# Mutating a nanobody against a Gloeothece peptidase

The target is peptidase A2A (retrovirus RVP subgroup) from Gloeothece, or possibly one domain of it.

Target sequence: MEIYPYQYNQLTQQYLPIIEIKIRNLKNPDFEIKDLGILDTGSDITLIPFSVLSRLNTLTAKRKPIEFYGVGNKKTIGIAYRLAVSLDTGNFFKTIVYGCAEDDTQGIMIIGRNILNRFSITFDGINKQIIIND

Starting nanobody, numbered sequentially along the chain: QVQLVESGGGLVQAGGSLRLSCAASGSTSRIYAMGWYRQAPGKQRDFLAVILIDGITQYADSVKGRFTISRDNAKNTAYLQMNSLKVEDTAVYYCAAERDSDDDDVYWGQGTQVTVSS

Here is the predicted structure of the unmutated complex.
Amino acid sequence: MEIYPYQYNQLTQQYLPIIEIKIRNLKNPDFEIKDLGILDTGSDITLIPFSVLSRLNTLTAKRKPIEFYGVGNKKTIGIAYRLAVSLDTGNFFKTIVYGCAEDDTQGIMIIGRNILNRFSITFDGINKQIIIND
Amino acid sequence: QVQLVESGGGLVQAGGSLRLSCAASGSTSRIYAMGWYRQAPGKQRDFLAVILIDGITQYADSVKGRFTISRDNAKNTAYLQMNSLKVEDTAVYYCAAERDSDDDDVYWGQGTQVTVSS
């Protein structure tokens, strides 16, 4: 059981379920970064700003790019990438994510259900914390 | 198997431009993605840009607005137009390619040196 406090988001003036996420290149573990991600049960996909994704030297997933709506309802194209993700539990798992422009997510990763559904997660709004049970 | 050969590197003054080429040969049917990376001495290899077979592109933030990737599918060749070059762009530039096949291999060229002088 791991407990993570919410982080304050200046744009919304709210504490949000934003935590640090580890991401890693599938074939070269020297390419690993830790950056902020919002846990978003409303998204079926995971979006990673290209400024973050490019630091991993990741391989494309060879899948059809997707269309999605970013901030301000701007339609955007996301290229699919394969990488490894950990919610700071020490275990990395392979998944597919989509690259996006910095402006699409205000520089924060959007962690969607393709990742969230691998865990038992409690969003504790009263205590402003996330509880992850592996 | 795919062989990649980079060309177009050299010495250029800061503020200048260069155009790199990457020609693919061998089993080149259905090259899905082509990309450019660079490596300065003692540093990790950095991603710069990628272009898919259908022309969709993405760029690293460090080169966005200055570098443009393009490709000629008939020639199996990718290009990197580099404008407004800075001394910190000095590196060996590598081309990479991925086939539209199940092998998941990334093919790499031997690199071409770009040196930007002040």
């Amino acid at each position: 059981m791991e407990i993570y406090p919410y982080q304050y988001n200046q744009l919304t003036q709210q504490y949000l379920p934003i935590i640090e996420i580890k991401i890693r290149n599938l074939k070269n573990p020297d390419f690993e970064i830790k950056d902020l991600g919002i846990l978003d049960t409303g998204s079926d996909i995971t979006l990673i700003p290209f400024s973050v994704l490019s630091r991993l030297n990741t391989l494309t997933a060879k899948r059809k790019p997707i269309e999605f709506y970013g901030v301000g309802n701007k339609k955007t194209i996301g290229i699919a990438y394969r990488l490894a993700v950990s919610l700071d539990t020490g275990n990395f798992f392979k998944t597919i994510v989509y690259g996006c422009a910095e402006d699409d997510t205000q520089g924060i990763m959007i962690i969607g259900r393709n990742i969230l559904n691998r865990f038992s997660i409690t969003f504790d709004g009263i205590n402003k914390q996330i509880i992850i049970n592996d | 198997q795919v062989q990649l050969v980079e060309s177009g590197g050299g010495l250029v003054q800061a503020g200048g431009s260069l155009r790199l080429s990457c020609a693919a040969s061998g089993s080149t049917s259905r090259i899905y993605a082509m990309g450019w990376y660079r490596q300065a001495p003692g540093k990790q290899r950095d991603f710069l840009a990628v272009i898919l077979i259908d022309g969709i592109t993405q760029y690293a933030d460090s080169v966005k607005g200055r570098f443009t990737i393009s490709r000629d599918n008939a020639k199996n060749t990718a290009y990197l137009q580099m404008n407004s070059l800075k001394v910190e762009d000095t590196a060996v530039y590598y081309c990479a390619a991925e086939r539209d096949s199940d092998d998941d291999d990334v093919y790499w060229g031997q690199g071409t040196q770009v040196t930007v002088s002040s």

All structures and binding effects described here were predicted by computer, and none was measured in a laboratory.

## Candidate 1

The mutation Q to F at position 58, in the binder's CDR2, was predicted to impair binding. Q58 had rested against the target's hydrophobic F50 and I79, but with phenylalanine the model could not place the binder reliably. A rigid ring may have been too bulky for that spot. The starting sequence remained the working design.

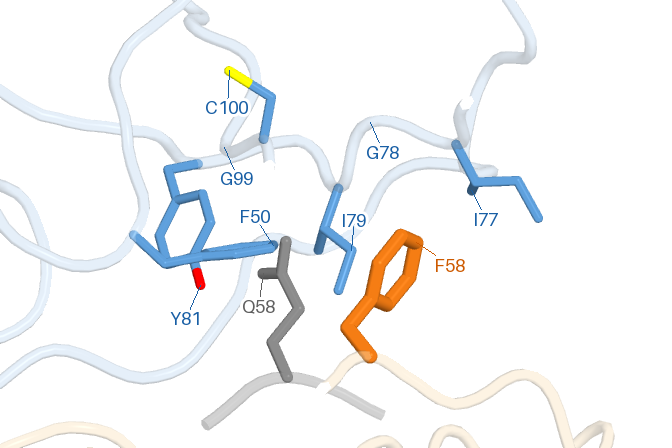
Q to F at position 58 near target F50, I77 and I79, with the old side chain gray, the new one orange and target residues blue. The close-ups each come from a single predicted structure, whose polar contacts are dashed; the text counts only contacts that most of the models share.

## Candidate 2

Next door in CDR2, Y to D at position 59 left predicted affinity about where it was. Tyrosine and aspartate both only grazed the target's F50, which suggests that this side chain contributed little. The binder's Q58 picked up a contact with target G78, to no evident benefit, and the mutation was not kept.

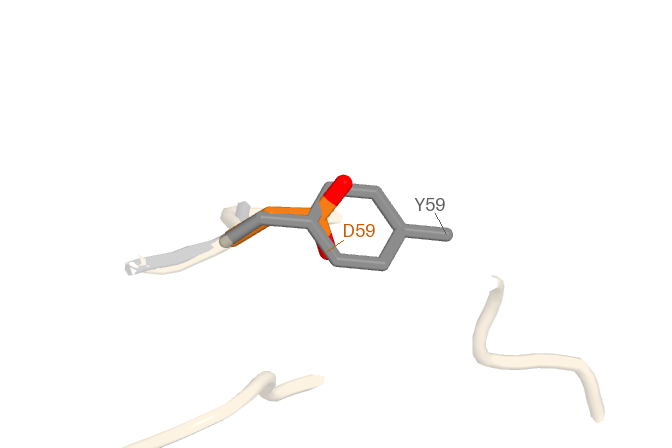
Y to D at position 59, with the old binder laid onto the new pose and no target residue close enough to draw.

## Candidate 3

Changing Y to A at position 32, in CDR1, gave a poorer predicted binder, and the mutation was dropped. The tyrosine had lain against the target's K62 and hydrogen-bonded to the backbone of R63. Alanine has neither a ring to cover a lysine's hydrocarbon stem nor a hydroxyl, which may explain why the modelled complex became uncertain.

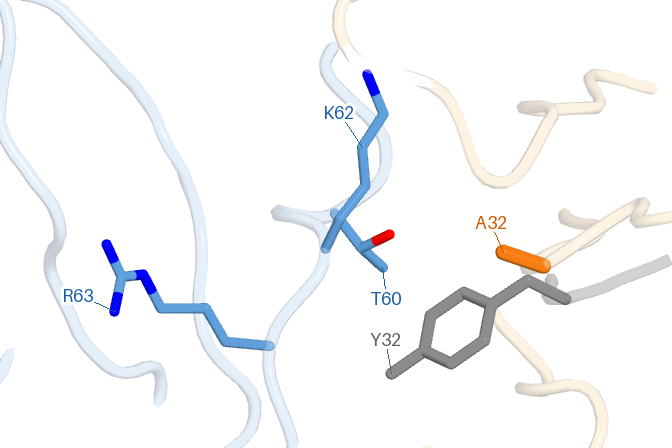
Y to A at position 32, with target T60, K62 and R63.

## Candidate 4

With V to L at position 106, in CDR3, predicted affinity rose sharply. Both side chains packed against the target's L59, but the surrounding contacts shifted. In the binder's framework, Y37 replaced F47 against target S54, and R45 made a backbone hydrogen bond to that serine. The binder's Q58 also gained a hydrogen bond to target T76.

Leucine reaches one carbon farther than valine and may have let the whole binder settle more comfortably. This candidate became the working design.

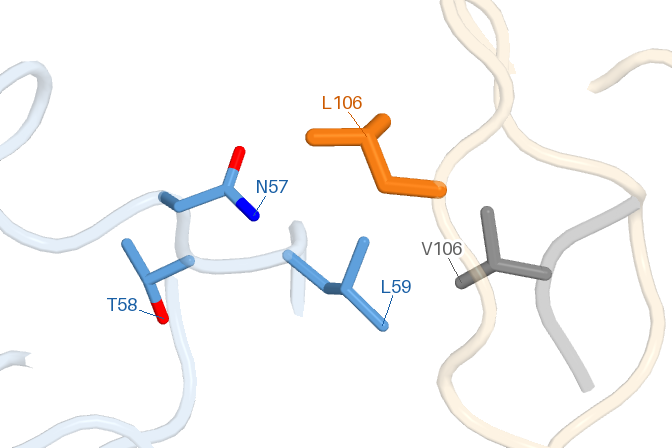
V to L at position 106, with target N57, T58 and L59.

## Candidate 5

L to F at position 52, in CDR2, made the nanobody much less likely to bind, by the model. L52 had sat against the ring of the target's P65, a natural partner for an aliphatic side chain. Phenylalanine is also hydrophobic, yet it yielded no dependable binding arrangement, perhaps because it is larger and flatter. Leucine stayed.

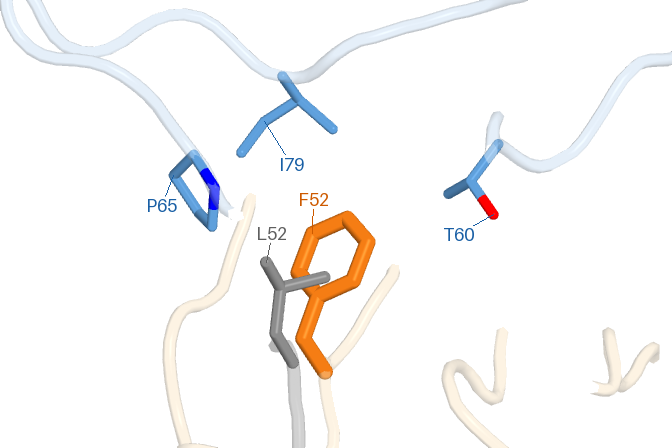
L to F at position 52, with target T60, P65 and I79.

## Candidate 6

The predicted effect of R to Y at position 99, in CDR3, was roughly neutral. The arginine had only brushed the target's K62, whereas the tyrosine residue made a backbone hydrogen bond to it. A charge clash between binder K64 and target K74 disappeared, but so did a salt bridge from binder E98 to target K62. Gains and losses may have cancelled, and the working design kept R99.

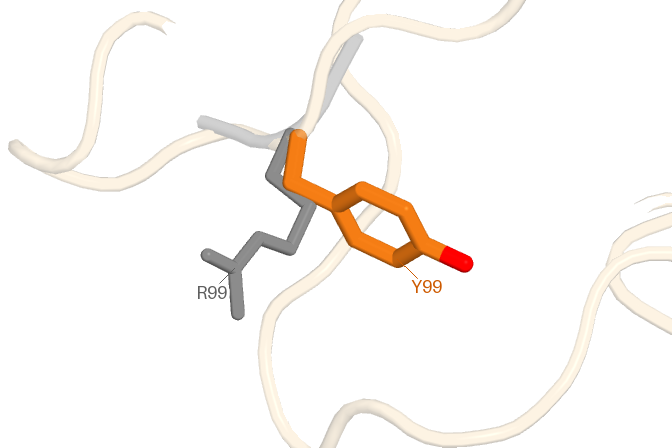
R to Y at position 99, with no target residue near enough to show.

## Candidate 7

For L to G at position 106, the predicted effect was strongly negative. Leucine had packed against the target's L59, and with glycine the model no longer settled on a convincing complex. Removing the side chain probably cost that hydrophobic contact and may also have loosened CDR3. L106 was retained.

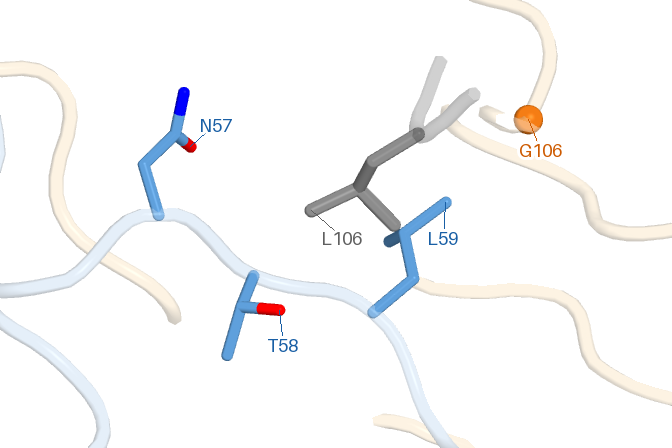
L to G at position 106, with target N57, T58 and L59.

## Candidate 8

Predicted affinity fell with I to L at position 56, in CDR2. Both residues packed against the target's P65 and I77, so the contacts do not explain the loss. Isoleucine branches closer to the backbone, and that shape may have fitted better. The mutation was set aside.

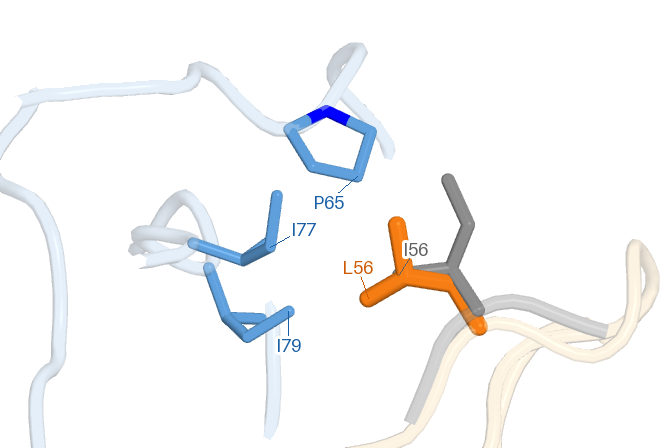
I to L at position 56, with target P65, I77 and I79.

## Candidate 9

I to M at position 56 was predicted to impair binding and was discarded. Methionine kept the contacts with target P65 and I77. Elsewhere, binder D61 gained packing against target A101, and binder D104 a backbone hydrogen bond to target K27, but these did not compensate. Like leucine, methionine lacks a branch next to the backbone, which hints that shape mattered as well as hydrophobicity.

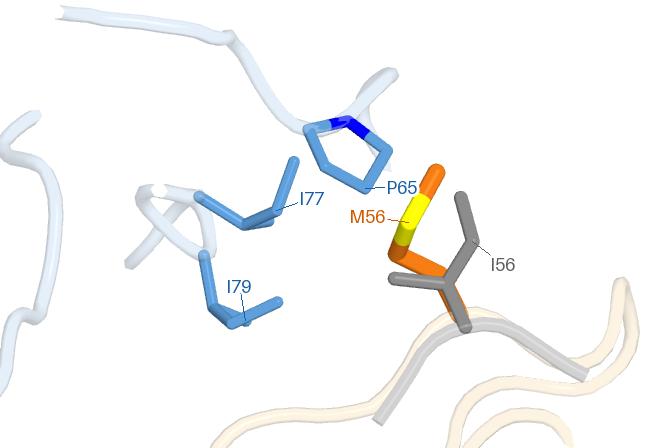
I to M at position 56, with target P65, I77 and I79.

## Candidate 10

Reversing a CDR3 charge, D to K at position 105, produced a better predicted binder. The aspartate had made glancing contact with the target's K27 and L59, and the lysine only skimmed L59, so no new interaction accounts for the gain. One possibility is that lysine eased repulsion within the binder's run of aspartates from 102 to 105. K105 joined L106 in the working design.

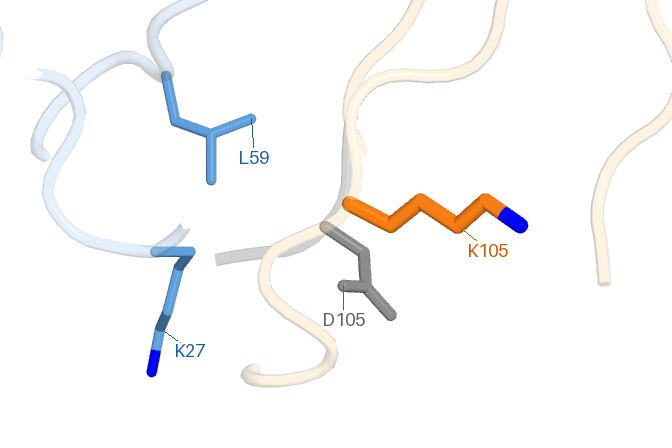
D to K at position 105, with target K27 and L59.

## Candidate 11

Reverting L to V at position 106 caused a steep fall in predicted affinity. In the working design, leucine now touched both N57 and L59 of the target, while valine reached only L59. A new backbone hydrogen bond from binder D103 to target K62 did not make up the difference. This supported the idea that leucine's reach mattered, and it was kept.

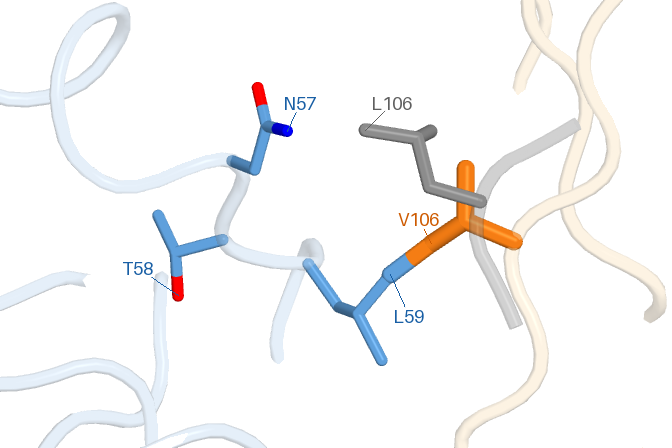
L to V at position 106, with target N57, T58 and L59.

## Candidate 12

Y to A at position 32, this time alongside K105 and L106, gave a far poorer predicted binder. The tyrosine had been packing against the target's K62, and without it the binder's placement was again unreliable. Y32 had no hydrogen bond to target R63 in this working design, so the ring's packing was probably valuable in itself. Tyrosine stayed.

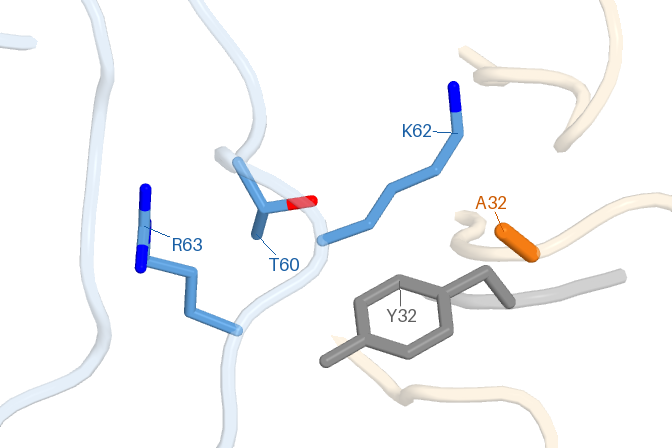
Y to A at position 32, shown beside target T60, K62 and R63.

## Candidate 13

L to A at position 52 was predicted to impair binding severely. Leucine had covered the target's P65, and the alanine version could not be docked with any certainty. With both a larger and a smaller residue faring badly, the site appeared to call for a medium-sized hydrophobic side chain. The working design was unchanged.

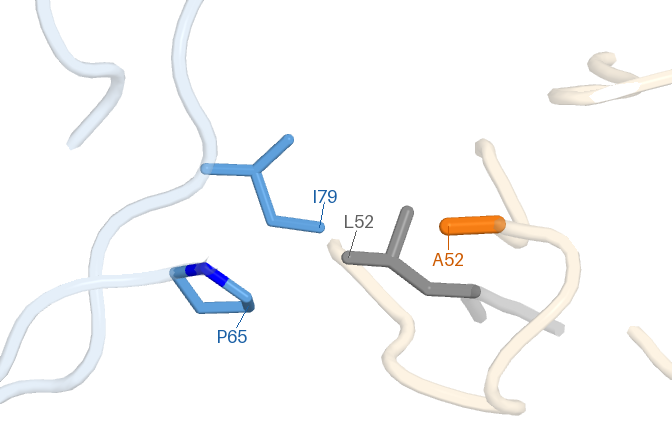
L to A at position 52, with target P65 and I79.

## Candidate 14

The predicted effect of Q to I at position 58 was positive. Glutamine had packed against the target's F50, I77 and I79, with hydrogen bonds to T76 and the I77 backbone. Isoleucine gave up those bonds but kept the packing, and its nonpolar side chain plausibly suited this greasy patch better.

Nearby, binder F47 gained contact with target A101, while binder I56 lost contact with target I77. The binder's D61 traded hydrogen bonds to the backbone of target E102 and D103 for a salt bridge with target K74 and a bond from its own backbone to that D103. I58 was carried into the working design.

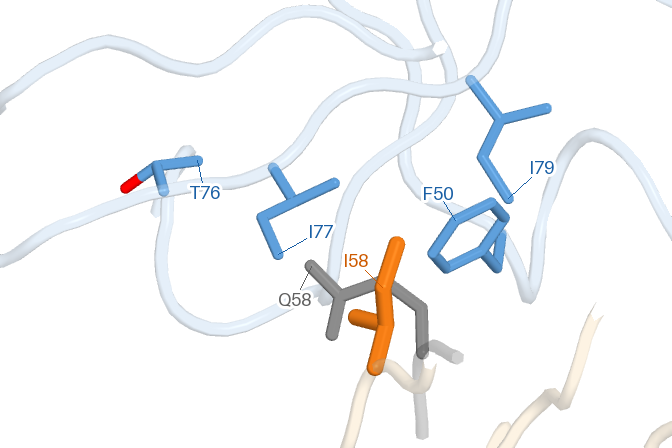
Q to I at position 58, with target F50, T76, I77 and I79.

## Candidate 15

After I to F at position 58, the nanobody was far less likely to bind, by the model. The ring still met the target's F50 and I77, but it left I79 for C100 and A101. Binder F47 lost target A101, and binder L52 lost target I79. The binder's D61 lost its backbone bond to target D103 and came close to the like-charged target D104.

As in candidate 1, the ring seemed too large, here apparently disturbing its neighbors. Isoleucine was retained.

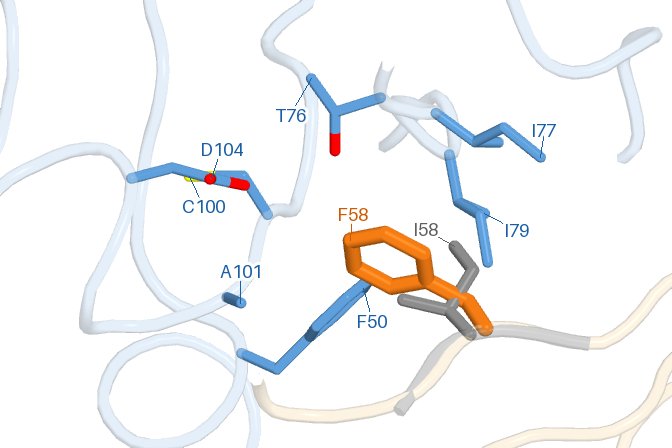
I to F at position 58, with target residues including F50, I77, I79, C100 and A101.

## Candidate 16

Y to I at position 59 made no real difference to predicted binding. Tyrosine had been at the fringe of the target's A101, and isoleucine made no lasting contact. Binder D61 moved near target D104 without an apparent penalty. Position 59 again looked peripheral, and the mutation was not adopted.

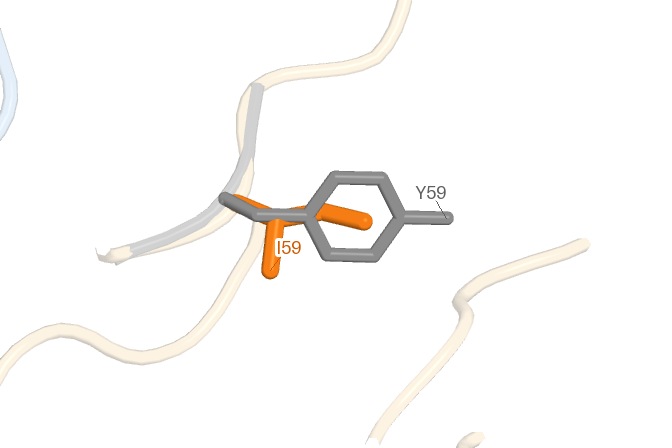
Y to I at position 59, with no target residue within drawing range.

## Candidate 17

Predicted affinity held about level with D to E at position 104, in the binder's CDR3. Both acids made only marginal contact with the target's K27 and L59. The longer side chain kept the same charge and found no new partner, so aspartate stayed.

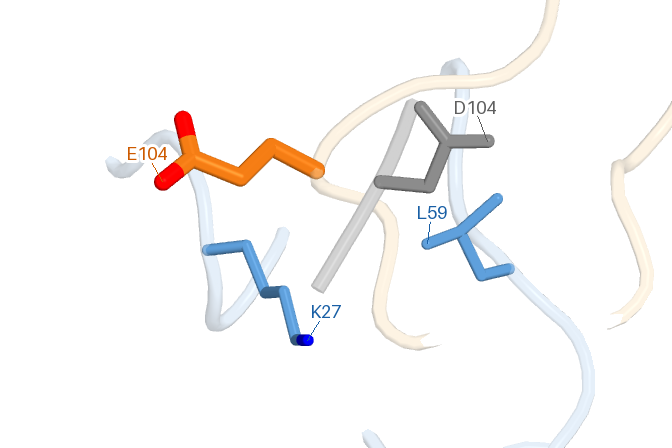
D to E at position 104, with target K27 and L59.

## Candidate 18

S to T at position 101, also in CDR3, gave neither a better nor a poorer predicted binder. Each residue made a backbone hydrogen bond to the target's K62, an interaction that probably depended little on an extra side-chain methyl group. Serine was kept.

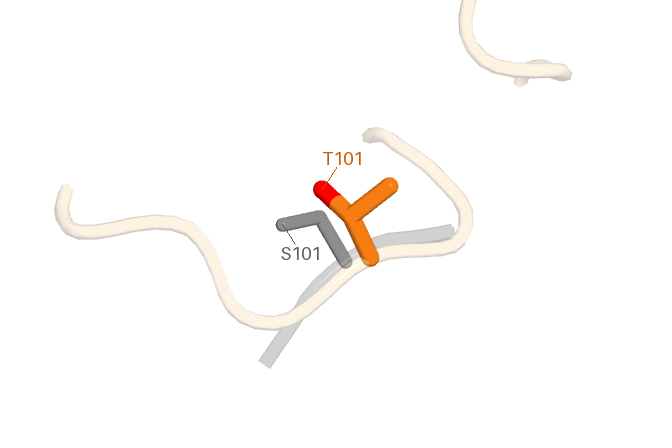
S to T at position 101, with no target residue close enough to appear.

## What this target wants from a binder

The best design was candidate 14, which carried Q to I at position 58, D to K at position 105 and V to L at position 106. It was a far better predicted binder than the starting nanobody, and its interface was modelled with confidence.

Final sequence: QVQLVESGGGLVQAGGSLRLSCAASGSTSRIYAMGWYRQAPGKQRDFLAVILIDGITIYADSVKGRFTISRDNAKNTAYLQMNSLKVEDTAVYYCAAERDSDDDKLYWGQGTQVTVSS

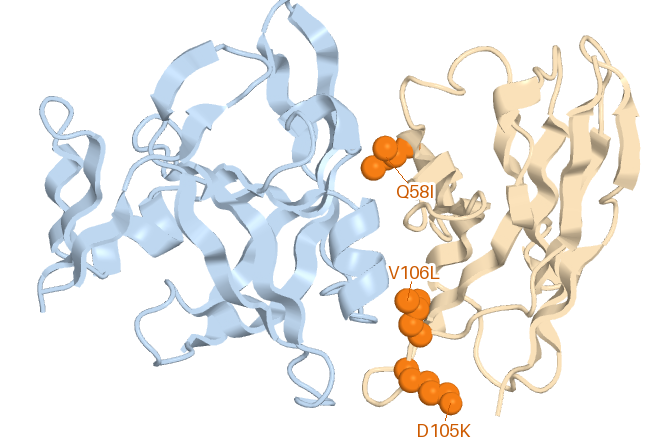
The whole final complex, with the target pale blue, the binder pale orange and the side chains that differ from the start as orange spheres.

The predictions favor medium-sized aliphatic side chains on the target's hydrophobic surface. In CDR2, that means L52 against target P65 and I79, I56 against P65, and I58 against F50, I77 and I79. In CDR3, they favor leucine at 106, by the target's N57 and L59, and lysine over aspartate at 105, for reasons the contacts leave open. In CDR1, they favor keeping the Y32 ring against target K62.

Other binder residues supported the final model, although they were never mutated. E98, D103 and D61 formed salt bridges with target K62, K27 and K74, respectively. F47 packed against target F50 and A101, while Y37 and W108 lay against the helical target residue S54.

The predictions argue against phenylalanine at binder positions 52 or 58, alanine at 32 or 52, leucine or methionine at 56, and valine or glycine at 106. The substitutions tried at 59, 99, 101 and 104 changed little. Above all, the model favors hydrophobic side chains whose size and branching fit the target's surface.